User: The target is the flagellar protein FliT from Stenotrophomonas.

Target sequence: MDVSASIQALAQSLEGLRTAVHSGSHDEAERLVESYDRDVRGLFAHPISPISIQEITRLLALQHAVMDEMCELRDTAARHLNAGRTSLRAAHAYRKAESLA

Starting binder: PEERVERLKELVKEVDRKITDPEEKTYFRLITRLMMVWVEVLAEVVEEEGDEEIEEILEETMEEFEEFLEE

Model: All structures and binding outcomes here are in silico predictions, not measurements.

User: With the starting binder as the template, how would you describe the impact of Arg33Met + Ile57Val on binding?

Model: Negligible, most likely, so the template stays. In helix 2, Met33 keeps the arginine's contact with target Val33 but loses target Glu34 and the salt bridge to Asp37. In helix 3, the shorter Val57 only grazes target Ile53 and Ile56, which isoleucine packs against. Neither the salt bridge nor that packing appears essential.

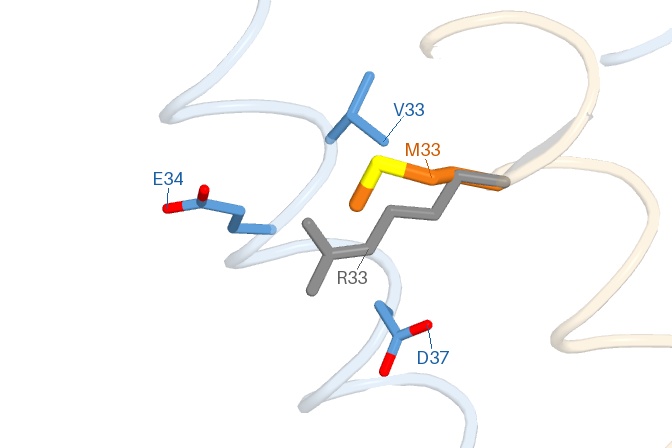
Arg33Met near target Val33, Glu34 and Asp37, with the old side chain gray, the new one orange and target residues blue. Here and below, any dashes link polar atoms that lie close in one sampled model; only those that persist from model to model count as bonds in the text.

User: Is Trp38Tyr + Glu40Gln a poorer binder than the template?

Model: Yes, it is predicted to be poorer. Trp38, in helix 2, hydrogen-bonds to target Tyr36 and Gln63 and lies against Val40, Phe44, Ile56, Leu59 and Leu60. The binder shifts, and Tyr38 instead meets target Leu60, Gln63, His64 and Tyr94. Neutral Gln40 also forfeits a salt bridge to target Arg41, so either change could be responsible.

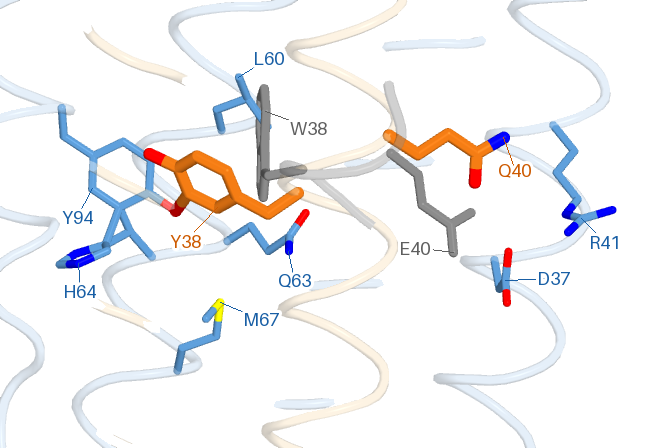
Trp38Tyr + Glu40Gln near target Arg41, Leu60, Gln63 and Tyr94, with the old binder laid onto the new pose.

User: Evaluate the effect of Tyr27Trp + Trp38Asn + Glu49Phe on affinity.

Model: Predicted affinity decreases, and the binder again moves. Small, polar Asn38 replaces the tryptophan's whole network with a hydrogen bond to target Tyr94. In the same helix, Trp27 keeps target Met70 and Arg74 but trades Leu73 for Val21. Phe49 gains packing on target Ile48, Ser49, Pro50 and Ile53, which apparently cannot compensate.

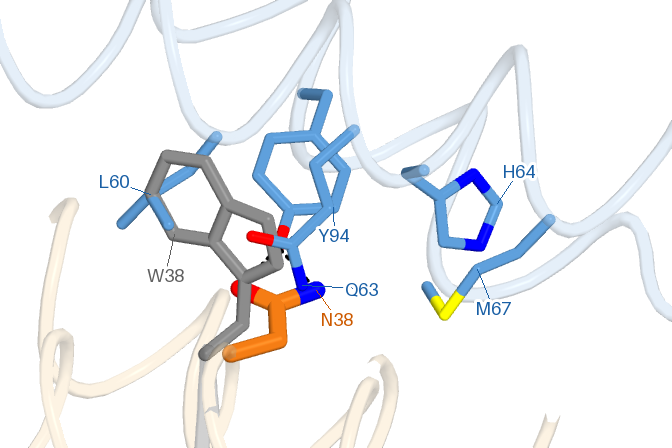
Trp38Asn near target Leu60, Gln63 and Tyr94, with the old binder superimposed on the new pose.

User: What impact does Tyr27Asp + Glu71Ile have on binding?

Model: Negative, most likely. The tyrosine ring rests on target Met70, Leu73 and Arg74, whereas short, charged Asp27 scarcely reaches Met70. At the binder's C-terminus, Ile71 gives up the salt bridge to target Arg74 and finds no stable partner. Binder Glu23, Glu24 and Thr26 lose contacts too, suggesting that this end of the interface loosens.

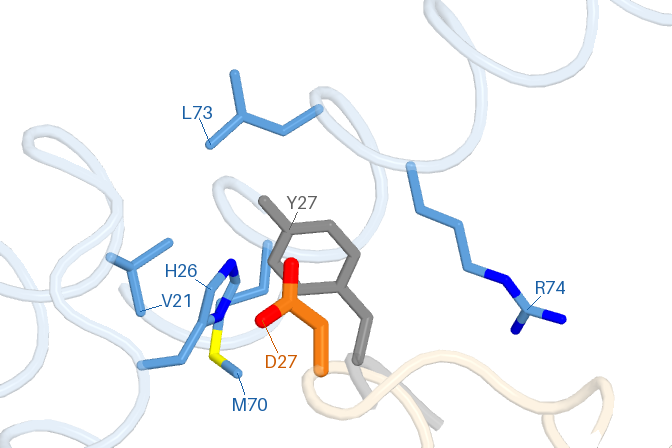
Tyr27Asp beside target Met70, Leu73 and Arg74.

User: Does Ile31Trp + Ile57Trp + Phe68Tyr bind more poorly than the template?

Model: Yes, according to the prediction. Trp31, in helix 2, keeps target Met67 but swaps Met70 for Cys71. Trp57 leaves target Ile53 and Ile56 for Thr57 and Leu60, while Tyr68 adds a hydrogen bond to target Arg74. Binder Glu53 and Ile54 also come off target Ile53, so the added bulk may disturb the fit.

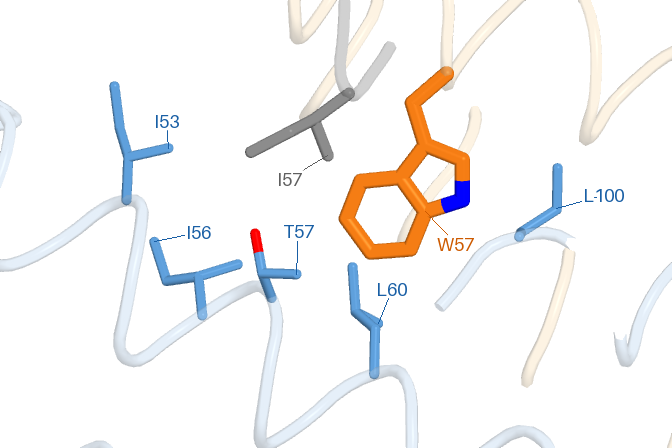
Ile57Trp among target Ile53, Ile56, Thr57 and Leu60.

User: How does Tyr27Ile + Glu53Ala + Phe68Thr affect affinity?

Model: Computed affinity decreases. Ile27 retains target Met70 but not Leu73 or Arg74. In helix 3, Thr68 loses the phenylalanine's contact with target Cys71, while Ala53 still touches target Ile53. Removing two aromatic rings plausibly costs useful packing, though their shares cannot be separated.

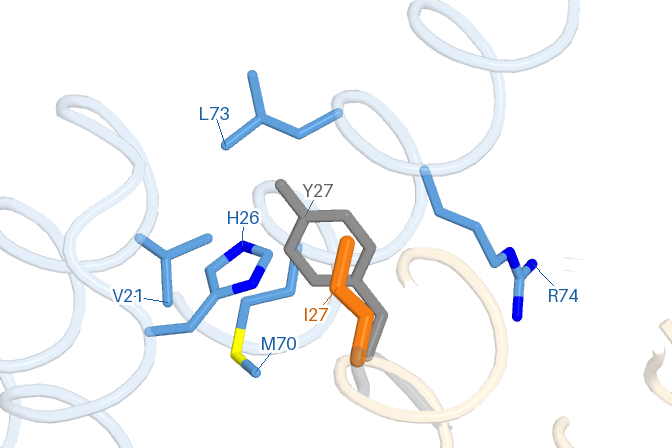
Tyr27Ile beside target Met70, Leu73 and Arg74.

User: How would you describe the impact of Leu34Lys + Glu40Trp?

Model: Strongly negative, most likely. In the template, Leu34 of helix 2 nestles among target Leu17, Val33, Tyr36, Gln63 and Met67, and Glu40 pairs with target Arg41. The variant has no reliable modelled placement, so its contacts are unknown. Burying a lysine's charge in that largely nonpolar pocket would be costly, and tryptophan cannot form the salt bridge.

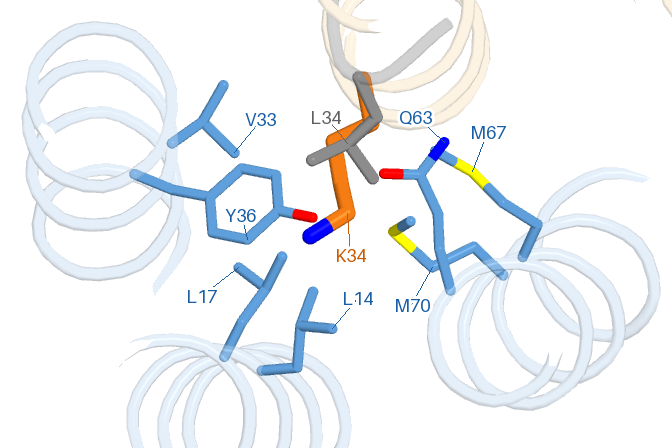
Leu34Lys with target Leu17, Val33, Tyr36, Gln63 and Met67.

User: Is Leu42Trp + Ile54Met a poorer binder than the template?

Model: Yes, a poorer one in the model. Trp42, in helix 2, still meets target Phe44, and Met54, in helix 3, still meets target Ile53. Neither gains a partner, while binder Val41 loses target Val40 and binder Ile57 loses target Ile56. The larger ring may crowd its neighbors, but that is an inference.

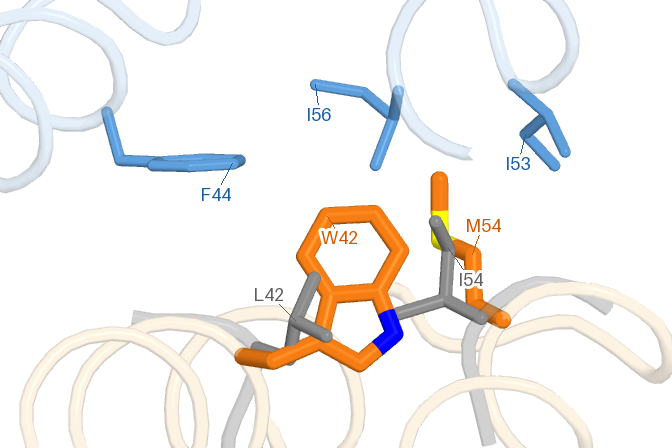
Ile54Met + Leu42Trp near target Phe44, Ile53 and Ile56.

User: Evaluate the effect of Met35Tyr + Val37Ile + Glu70Asn on affinity.

Model: Predicted affinity increases, and this variant becomes the template. In helix 2, Tyr35 lies against target Met67, as methionine does. The slightly larger Ile37 keeps target Asp37 and Val40 and exchanges Arg41 for Tyr36. Position 70, in helix 3, has no lasting target contact with either residue. These modest differences do not clearly explain the gain.

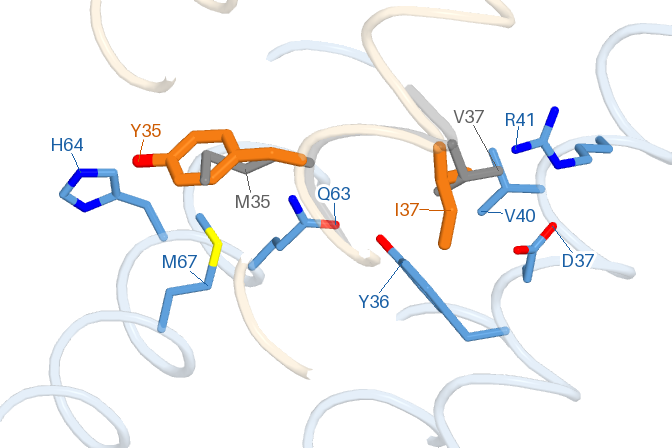
Val37Ile + Met35Tyr near target Tyr36, Asp37, Val40, Arg41 and Met67.

User: What is the impact of Asp21Ser + Glu71Gln on binding?

Model: Positive, most likely, and both changes join the template. Loop residue 21 only brushes target Leu81 before and after. Gln71 replaces the salt bridge to target Arg74 with a hydrogen bond. Binder Glu24 gains target Ala78, and binder Tyr27 now hydrogen-bonds to target His26. Shedding two negative charges may help this acidic binder settle, though neither change is tested alone.

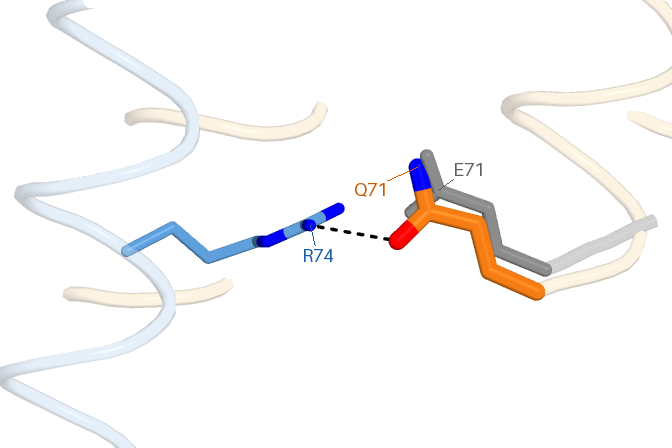
Glu71Gln beside target Arg74.

User: Is Leu34His + Glu53Asp a poorer binder than this template?

Model: Yes, it is expected to be poorer. His34 touches the same five target residues as leucine, but the backbone hydrogen bond to target Gln63 disappears. Asp53 keeps target Ile53, while binder Tyr27 loses target Met70. A polar ring probably suits the pocket less well than leucine, even with the same neighbors.

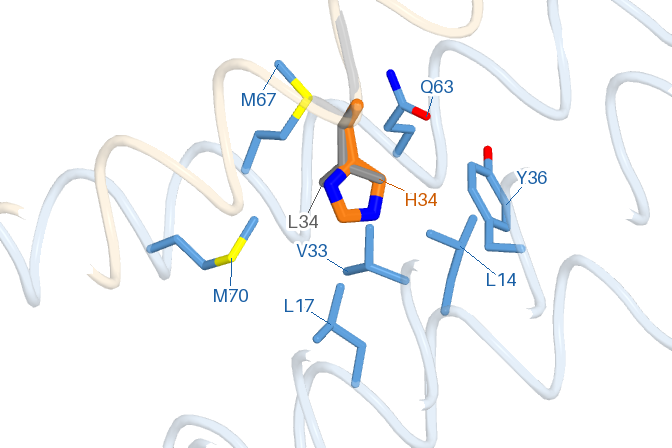
Leu34His among target Leu17, Val33, Tyr36, Gln63 and Met67.

User: What does Trp38Glu + Gln71Glu do to affinity?

Model: Predicted affinity decreases sharply. The binder shifts, and Glu38 contacts only target His64, abandoning the tryptophan's hydrophobic site and its hydrogen bonds to target Tyr36 and Gln63. Glu71 restores the salt bridge to target Arg74, which earlier templates tolerate, so losing the tryptophan is probably the larger cost.

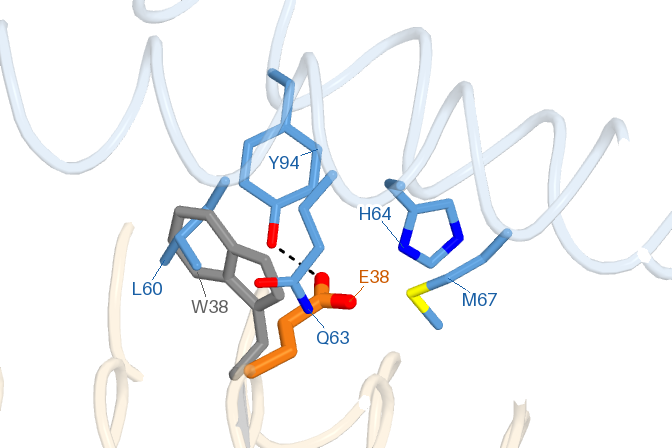
Trp38Glu near target Leu60, Gln63 and His64, with the old binder overlaid on the new pose.

User: How would you describe the impact of Glu24Ile + Arg33His?

Model: Positive, most likely, making this the new template. Ile24, early in helix 2, keeps target Arg74 and Ala78 and adds Ala77, a patch that should suit a nonpolar side chain. His33 keeps target Val33 and replaces the salt bridge to Asp37 with packing and a hydrogen bond. Either change could supply the gain, which comes despite binder Tyr27 losing target Met70.

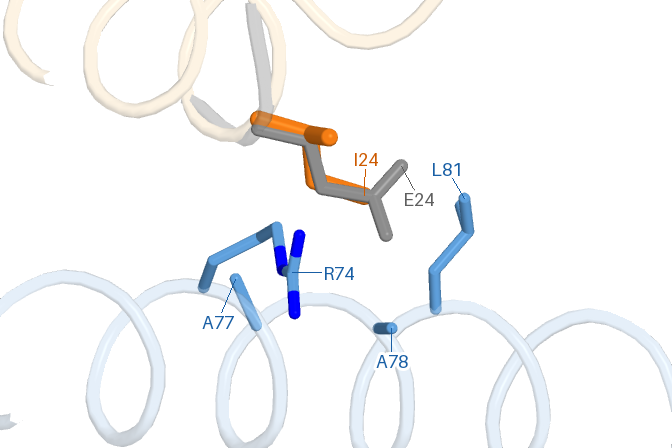
Glu24Ile near target Arg74, Ala77, Ala78 and Leu81.

User: Does Leu34Ala + Ile54Thr bind more poorly than the template?

Model: Yes, in the prediction. Ala34 preserves the backbone hydrogen bond to target Gln63 and still touches Met67, but cannot reach Leu17, Val33 or Tyr36. Thr54 only skims target Ile53, and binder Ile31 loses target Met67. The backbone bond seems insufficient when the pocket is underfilled, though the threonine may also contribute.

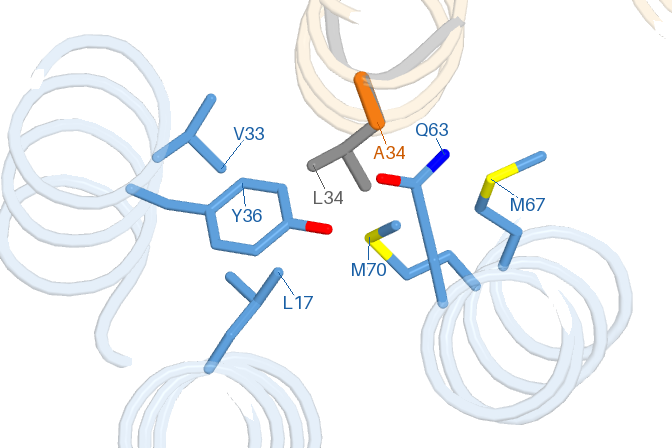
Leu34Ala among target Leu17, Val33, Tyr36, Gln63 and Met67.

User: Evaluate the effect of Tyr27Met + Ile31Phe on affinity.

Model: Computed affinity falls steeply. Met27 reaches target Val21, Met70 and Arg74 but loses Leu73 and the tyrosine's hydrogen bond to His26. Phe31 meets target Met67, Met70 and Cys71, just as isoleucine now does. Binder Glu23, Ile24 and Phe68 lose target Ala77, Arg74 and Cys71, respectively, suggesting that the pair unsettles the surrounding packing.

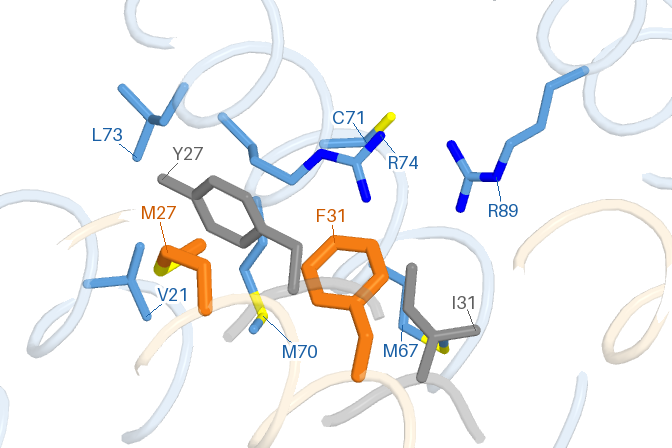
Tyr27Met + Ile31Phe near target Val21, Met67, Met70, Cys71, Leu73 and Arg74.

User: What impact does Leu30Phe + Leu34Thr have on binding?

Model: Negative, most likely. Phe30, a helical turn before position 34, keeps the leucine's target partners Ala29, Glu30, Val33 and Met70 and adds Val21. Thr34 retains only target Gln63, including the backbone hydrogen bond. The extra packing next door apparently cannot make up for a mostly vacated pocket.

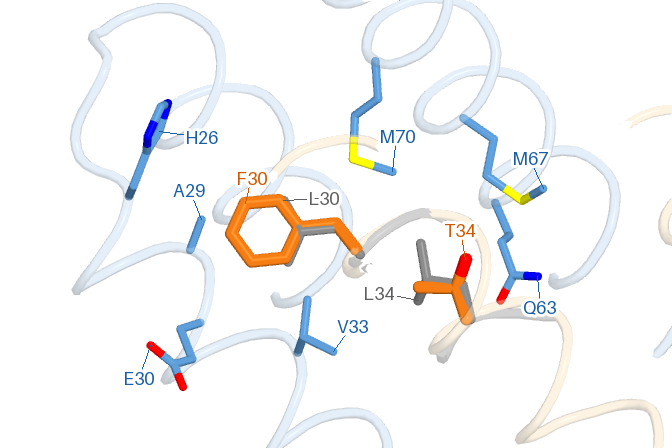
Leu30Phe + Leu34Thr near target Ala29, Glu30, Val33, Gln63, Met67 and Met70.

User: Is Val45Ala + Ile57Leu a poorer binder than the template?

Model: No, it is predicted to be about equivalent, and the template stays. Ala45, late in helix 2, still touches target Phe44. Leu57 keeps target Ile56 and trades Ile53 for Leu60, while binder Ile54 loses target Ile53. This edge of the interface seems to accept modest aliphatic swaps.

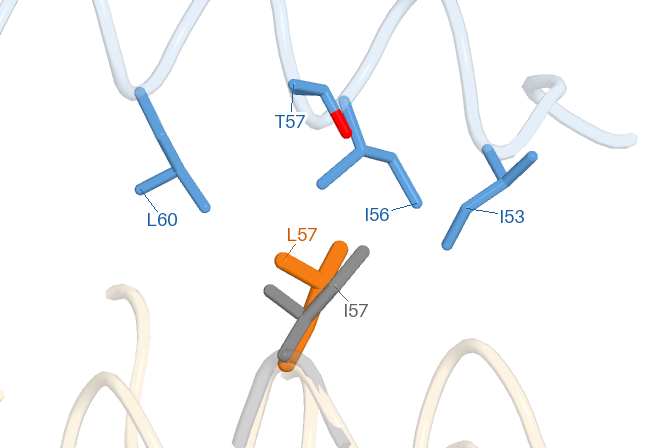
Ile57Leu among target Ile53, Ile56, Thr57 and Leu60.

User: How does Tyr27Asn + Leu34Phe affect affinity?

Model: Predicted affinity drops substantially. Asn27 touches target Met70 and hydrogen-bonds to its backbone, but loses the tyrosine's partners His26, Leu73 and Arg74. Phe34 keeps all the leucine's contacts and adds target Leu14, Val66 and Met70, yet binder Ile31 and Glu23 lose target Met67 and Ala77. The ring may overfill the pocket, or the missing tyrosine may dominate.

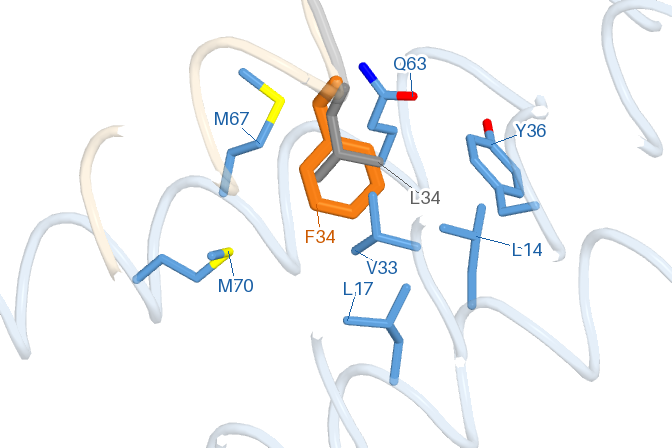
Leu34Phe among target Leu14, Leu17, Val33, Tyr36, Gln63, Met67 and Met70.

User: How would you describe the impact of Tyr35Met + Ile37Val?

Model: Negligible, most likely, so the template is kept. Both changes restore starting residues. Met35 still rests on target Met67, and Val37 trades target Tyr36 back for Arg41. This hints that Glu70Asn matters to the earlier gain despite lacking a steady contact, although the template has changed since then.

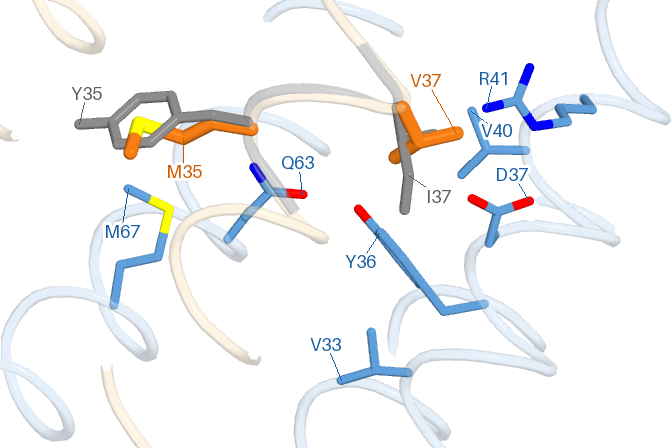
Ile37Val + Tyr35Met near target Tyr36, Asp37, Val40, Arg41 and Met67.

User: Which design is best overall?

Model: The current template, carrying Asp21Ser + Glu24Ile + Arg33His + Met35Tyr + Val37Ile + Glu70Asn + Glu71Gln. It is predicted to bind far better than the starting design, with a confidently modelled interface.

Final binder: PEERVERLKELVKEVDRKITSPEIKTYFRLITHLYMIWVEVLAEVVEEEGDEEIEEILEETMEEFEEFLNQ

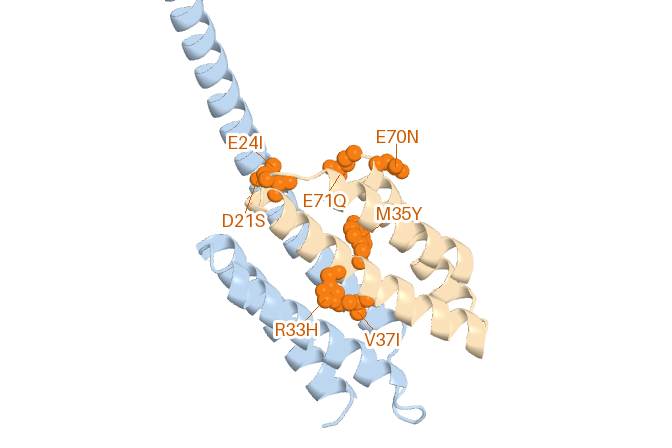
The whole final complex, with the target pale blue, the binder pale orange and side chains that differ from the start as orange spheres.

User: What does this target want from a binder?

Model: The predictions favor a helix with three apparent anchors, although every variant combines changes, so individual roles are inferred. Binder position 34 suits leucine, a medium-sized nonpolar fit for the pocket of target Leu17, Val33, Tyr36 and Met67. Position 38 suits tryptophan, which both covers the hydrophobic surface around target Phe44 and Leu60 and hydrogen-bonds to Tyr36 and Gln63. Position 27 suits tyrosine, packing on target Leu73 and Arg74 and hydrogen-bonding to His26.

Around these, the favored design keeps binder Leu30 and Ile31 against target Met70, Phe68 against target Cys71, and Glu40 paired with target Arg41. It adds nonpolar Ile24 by target Ala77 and Ala78, His33 facing target Asp37, and neutral polar residues at 21, 70 and 71. Binder positions 35, 37, 45 and 57 appear to tolerate modest swaps.

The predictions argue against replacing any anchor, especially with a charged residue at 34 or 38. They also disfavor the variants with bulky rings at 31, 42 or 57, so a close fit appears to matter more than added size.